The target was a bacterial GIY-YIG domain-containing protein.

Target sequence: MEWQPCVYILASRRHGTLYVGVTSNLIGRLIQHREGLIPGFTSRYGVHRLVWYDVADTMEAAIHREKQLKRWNRDWKLRLIEEHNPGWDDLALGLGLPPVKESDT

Starting nanobody sequence: QVQLQESGGGLVQAGGSLRLSCAASGYLFGLTFMGWYRQAPGKEREFVAAINRRGDTLYADSVKGRFTISRDNAKNTVYLQMNSLKPEDTAVYYCAAQLVEGRMLKVYWGQGTQVTVSS

Here is the predicted structure of the unmutated complex.
Amino acid sequence: MEWQPCVYILASRRHGTLYVGVTSNLIGRLIQHREGLIPGFTSRYGVHRLVWYDVADTMEAAIHREKQLKRWNRDWKLRLIEEHNPGWDDLALGLGLPPVKESDT
Amino acid sequence: QVQLQESGGGLVQAGGSLRLSCAASGYLFGLTFMGWYRQAPGKEREFVAAINRRGDTLYADSVKGRFTISRDNAKNTVYLQMNSLKPEDTAVYYCAAQLVEGRMLKVYWGQGTQVTVSS
Repeated sequence: MEWQPCVYILASRRHGTLYVGVTSNLIGRLIQHREGLIPGFTSRYGVHRLVWYDVADTMEAAIHREKQLKRWNRDWKLRLIEEHNPGWDDLALGLGLPPVKESDT
Repeated sequence: QVQLQESGGGLVQAGGSLRLSCAASGYLFGLTFMGWYRQAPGKEREFVAAINRRGDTLYADSVKGRFTISRDNAKNTVYLQMNSLKPEDTAVYYCAAQLVEGRMLKVYWGQGTQVTVSS
């Protein structure tokens, strides 16, 4: 069942740790990440800021794109993010979610 | 431009029921789902329920079995039937409509309707 397939990138901070994911419900998935309901990498390292996403026509296309991005080196992911989000803003604000807690510095 | 008109909130005793309504109007091309979120004082906004254009539904675990989302296909209106209400269901309930616009998502929100569940 597909709601709205998306591929997305979370970051811990500007130029921080990156996580590439895929979902059929981006808003619901972001809430799960923020609440720590998805145990593992993102919760352990505080990787919650939505810095990039792209809508796909099907879940198959989204999964294909996710696999491509996971093979990319870090510099290519950074350029992808900065092409349309040079400030590394939390794009979840445009989806109506509150800002994530700031990471440690 | 999309507009969402909510109704049906109010004060109810624990164990009671309420039915929320949300009518969408305006340019709805690309609509993927409509649904409900809620925000209690001092808490983050949380997902409650959603229904897509085919009638498939999704519920937060905290409301499964007590809340039912439905839609009227002819009116672009969604309903949230809330049964067996508990004080922890007290929140502002927001209607949401998600549309695909280009390669991005746009979410339109209602103004919210207060639901208060007393002991």

All structures and binding outcomes here are predictions from modeled interfaces, not measurements.

The first round put phenylalanine in place of Leu105 in the binder's CDR3 loop (numbering runs sequentially along each chain). The swap was predicted to stabilize the complex. Leucine had rested against the target's Leu26, Tyr53, Val55 and Leu95, with a backbone hydrogen bond to Tyr53. Phenylalanine kept all of these and also reached the target's Gln4 and Cys6, probably filling this largely hydrophobic patch better. The variant became the parent sequence, the basis for further swaps.

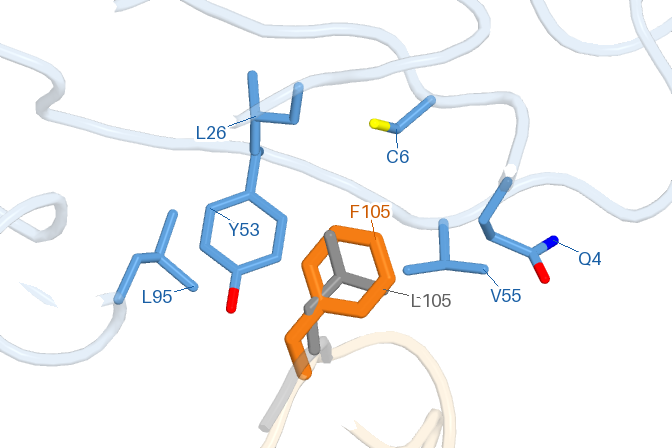
Binder Leu105 (gray) and its phenylalanine replacement (orange), with target Gln4, Cys6, Leu26, Tyr53, Val55 and Leu95 (blue). Throughout, dashed lines are the polar contacts of just the one model drawn; only those that persist from model to model count as bonds in the text.

Valine in place of Phe33, in CDR1, was predicted to destabilize the complex severely. Phenylalanine had lain against the target's Trp3 and Ile27, which a short valine might struggle to span. The variant could not be placed reliably on the target.

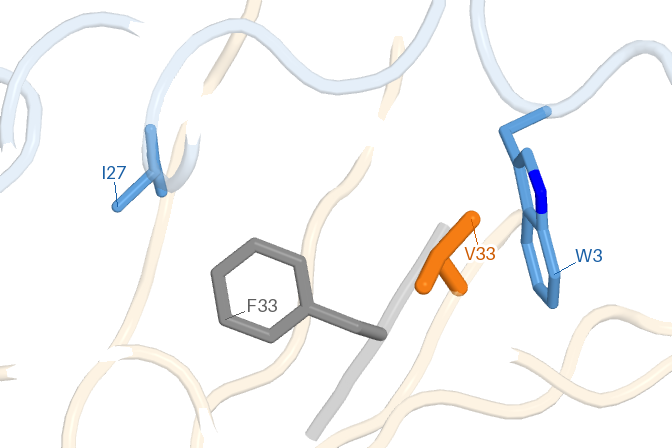
Valine in place of Phe33, near target Trp3 and Ile27.

Round three tried valine in place of neighboring Thr32, and the prediction was a more stable complex. Threonine had only grazed the target's Gln4, whereas valine sat against both Gln4 and Trp3. The two side chains have similar shapes, so trading a hydroxyl for a methyl group likely improved the packing. Val32 joined the parent sequence.

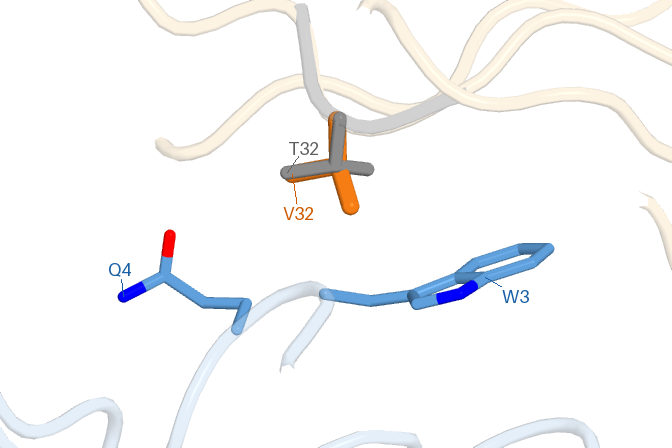
Valine in place of Thr32, beside target Trp3 and Gln4.

With leucine in place of Val100 in CDR3, the complex was predicted to be much less stable. Valine had fitted against the target's Gln4 and Val55. A longer side chain may have crowded that spot, though no dependable model of the variant emerged to show it.

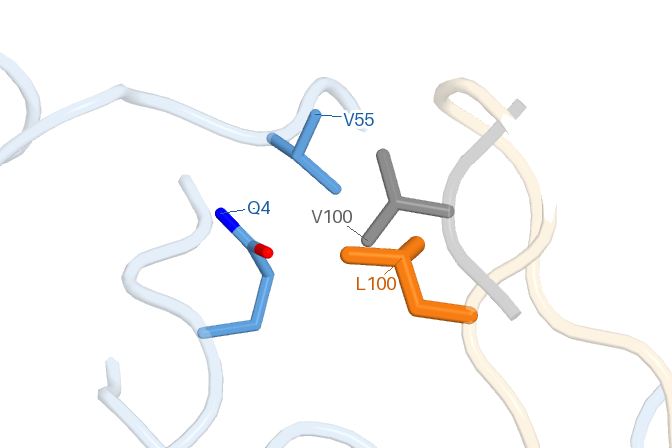
Leucine in place of Val100, with target Gln4 and Val55.

Serine in place of the binder's Val32 was predicted to destabilize the complex greatly. It lost valine's contact with target Trp3 and only brushed Gln4. Both serine and threonine had now fared worse than valine, suggesting that this position needed nonpolar bulk.

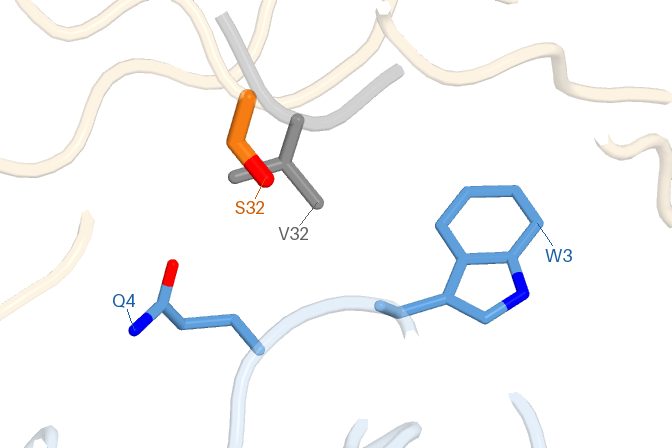
Serine in place of Val32, next to target Trp3 and Gln4.

In round six, histidine in place of the binder's Phe105 brought a large predicted loss of stability. The variant's binding arrangement was uncertain. Histidine is aromatic but smaller and more polar than phenylalanine, and presumably suited the target's Leu26, Val55 and Leu95 poorly.

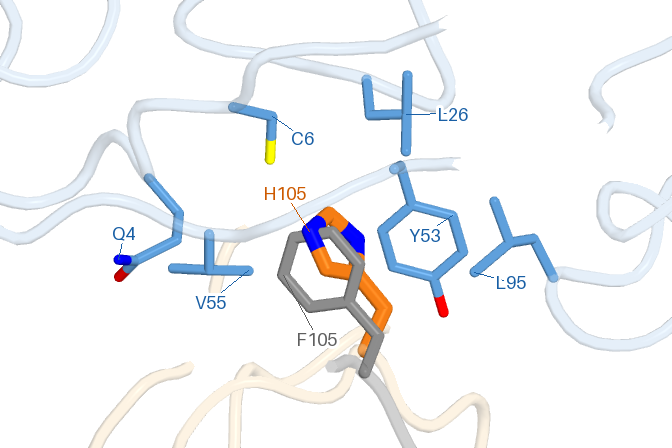
Histidine in place of Phe105, among target residues including Leu26, Tyr53, Val55 and Leu95.

Two CDR3 swaps came together next: lysine in place of Arg103 and tryptophan in place of Val107. The pair was predicted to destabilize the complex sharply. Arginine had formed a salt bridge with target Asp54 and hydrogen bonds to the backbone of target Val55, while valine had touched target Leu95. Lysine keeps the charge but lacks arginine's broad hydrogen-bonding group, and tryptophan may have been too bulky. No trustworthy structure resulted, and neither swap could be blamed alone.

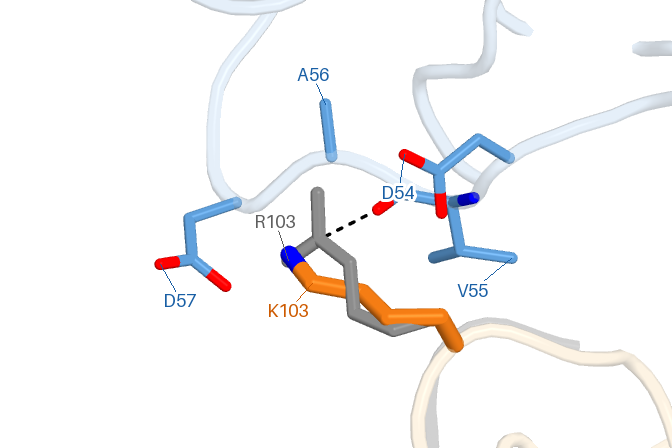
Lysine in place of Arg103, near target Asp54, Val55, Ala56 and Asp57.

Alanine in place of Thr57, in CDR2, lowered the predicted stability of the complex. Threonine had made glancing contact with target Trp3, and alanine made no consistent contact. So small a difference did not clearly explain the result.

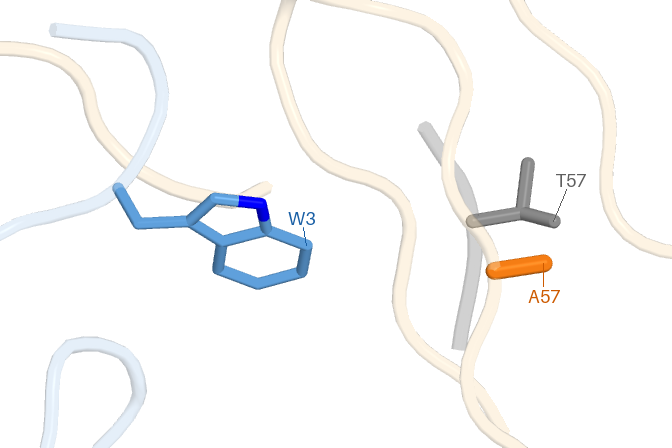
Alanine in place of Thr57, beside target Trp3.

Round nine put aspartate in place of the binder's Arg103 and was predicted to destabilize the complex heavily. The variant found no convincing fit. Reversing the charge would be expected to turn the salt bridge with target Asp54 into a repulsion.

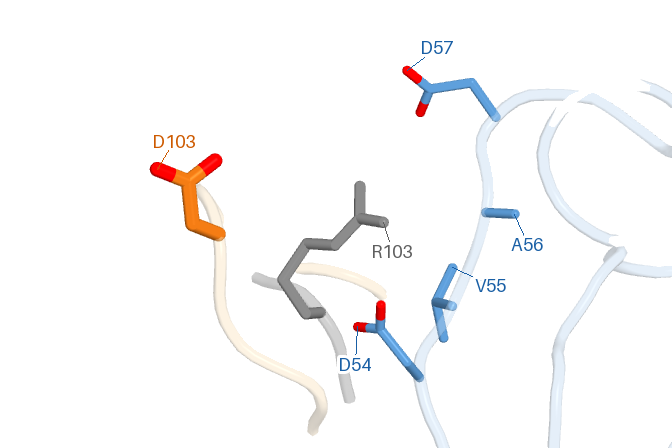
Aspartate in place of Arg103, overlaid on the parent's pose near target Asp54, Val55, Ala56 and Asp57.

Round ten combined tryptophan in place of Phe33 in CDR1 with leucine in place of Val107 in CDR3. Together they were predicted to stabilize the complex. Each larger side chain kept its predecessor's target partners, Trp3 and Ile27 for position 33 and Leu95 for position 107, perhaps covering them more fully. Elsewhere, binder Phe47 gained contact with target Ile27, and binder Leu58 with target Gly28. This round could not divide the credit, and both swaps entered the parent sequence.

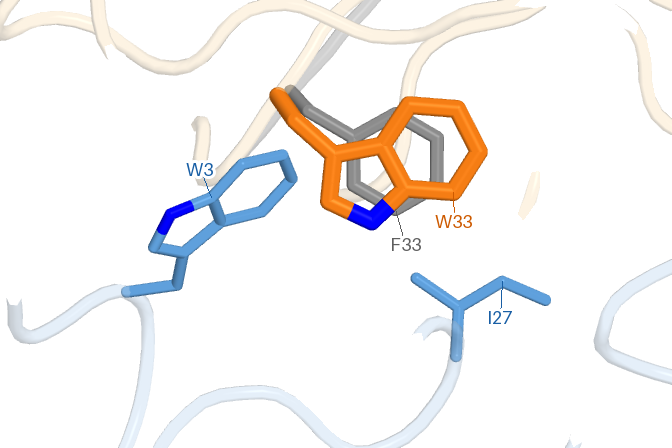
Tryptophan in place of Phe33, with target Trp3 and Ile27.

Proline in place of Met104 and methionine in place of Phe105, both in CDR3, were jointly predicted to destabilize the complex severely. Met104 had leaned on target Tyr53, and Phe105 had occupied the adjoining hydrophobic patch. Proline could have distorted the loop, and methionine gave up the ring's flat surface, but without a reliable structure or separate swaps the cause stayed open.

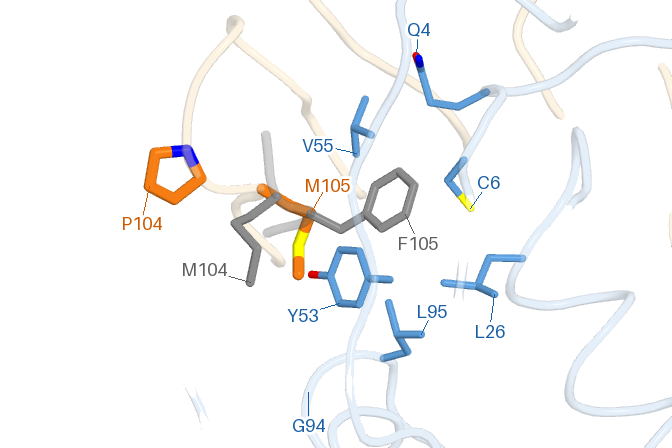
Proline in place of Met104 and methionine in place of Phe105, overlaid on the parent's pose near target Leu26, Tyr53, Val55 and Leu95.

Serine in place of Asn52, in CDR2, left the predicted stability essentially unchanged. Like asparagine, serine lay against target Trp3, although binder Leu58 lost its contact with target Gly28. A smaller neutral residue seemed tolerable, but the parent sequence kept Asn52.

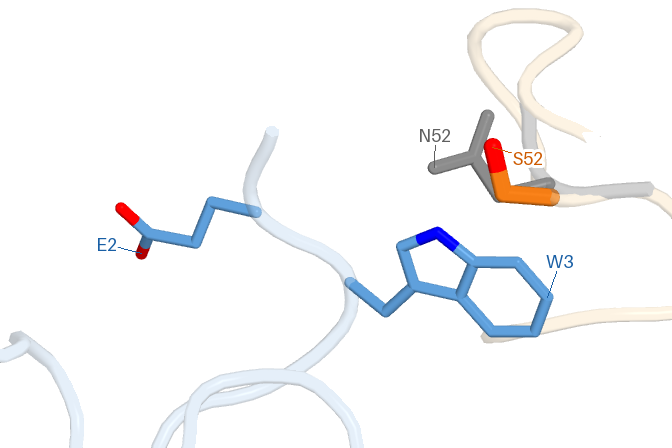
Serine in place of Asn52, near target Glu2 and Trp3.

Aspartate in place of the same Asn52 was predicted to destabilize the complex greatly. It still touched target Trp3 and even added a hydrogen bond to it, so the contacts did not explain the loss. Since both neutral residues were accepted, the cost may have come from partly burying a negative charge or bringing it near target Glu2.

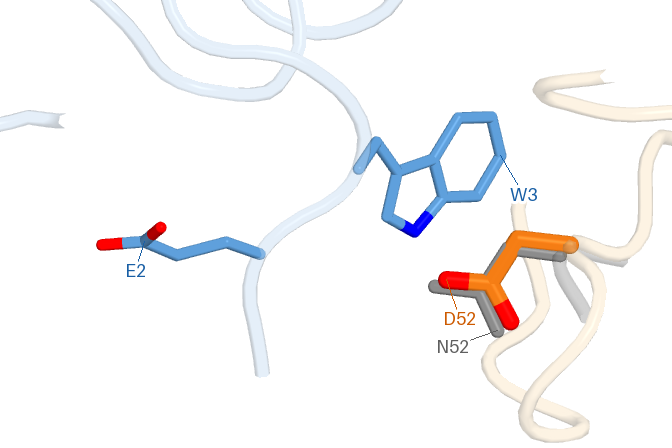
Aspartate in place of Asn52, near target Glu2 and Trp3.

Round fourteen tested leucine in place of the binder's Arg103, and predicted stability fell steeply. Leucine touched target Asp54 and preserved the backbone-to-backbone hydrogen bond with target Val55, but the salt bridge and the side chain's hydrogen bond were gone. Packing apparently could not replace those polar interactions.

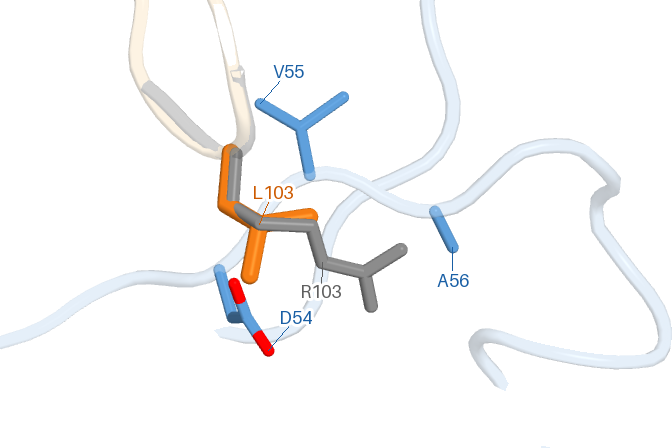
Leucine in place of Arg103, beside target Asp54, Val55 and Ala56.

Serine in place of Thr57 in CDR2, paired with aspartate in place of Met104 in CDR3, was predicted to destabilize the complex. Serine skimmed target Trp3 much as threonine had. Aspartate only brushed the target's Tyr53 and Val55, where methionine had rested on Tyr53. That lost packing was a plausible cause, though the swaps were not tested separately.

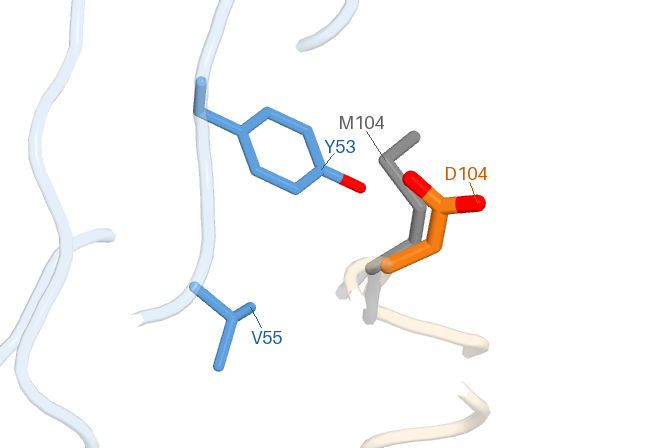
Aspartate in place of Met104, with target Tyr53 and Val55.

Putting valine back in place of the binder's Leu107 made the modeled complex less stable. Both residues contacted target Leu95, but leucine's longer reach probably gave a closer fit. Because binder Trp33 remained, this round indicated that Leu107 made a contribution of its own.

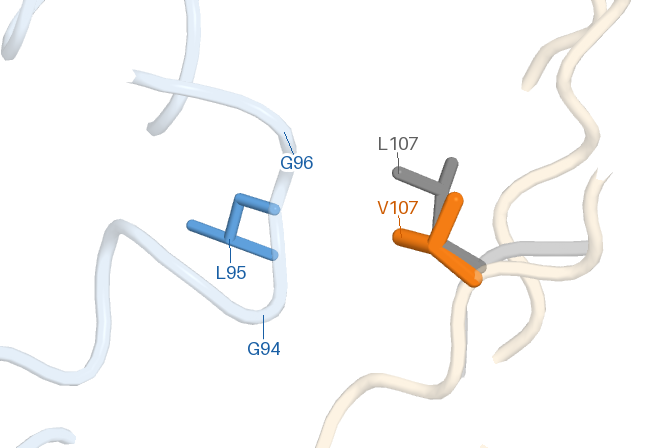
Valine in place of Leu107, near target Gly94, Leu95 and Gly96.

Lysine in place of Leu58, in CDR2, was predicted to destabilize the complex strongly. Leucine had nestled against the target's Trp3 and Gly28. The variant's contacts could not be modeled with confidence, but a charged group may have been costly on that surface.

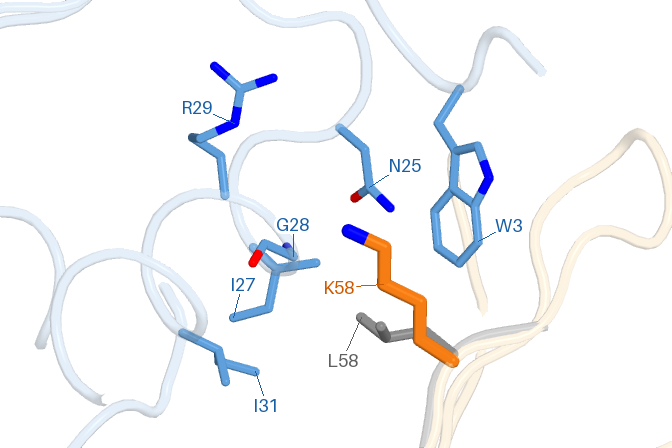
Lysine in place of Leu58, overlaid on the parent's pose near target Trp3, Ile27, Gly28 and Arg29.

The best design overall was the parent sequence from round ten, carrying Val32, Trp33, Phe105 and Leu107. Its interface was modeled with confidence, and its complex was predicted to be far more stable than that of the starting nanobody.

Final sequence: QVQLQESGGGLVQAGGSLRLSCAASGYLFGLVWMGWYRQAPGKEREFVAAINRRGDTLYADSVKGRFTISRDNAKNTVYLQMNSLKPEDTAVYYCAAQLVEGRMFKLYWGQGTQVTVSS

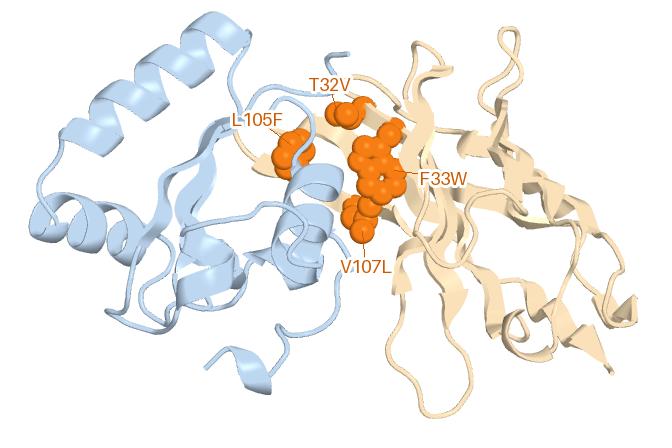
The final complex, with the target pale blue, the binder pale orange and side chains that differ from the start as orange spheres.

The predictions favored a binder that covered two areas of the target with well-fitted nonpolar side chains. Around target Trp3, Gln4, Ile27 and Gly28, they preferred valine at binder position 32, a large aromatic residue at 33, leucine over lysine at 58 and a neutral residue at 52. Around target Leu26, Tyr53, Val55 and Leu95, they preferred phenylalanine at 105 and leucine at 107, alongside the binder's compact Val100 and its Met104. Binder Arg103 supplied the polar anchor, pairing with target Asp54 and the backbone of Val55.

They disfavored small or polar residues on these packing surfaces, aspartate at 52, alanine at 57 and the loss of Arg103. Extra bulk depended on the site: leucine was predicted to outperform valine at 107, but to fall far short of it at 100.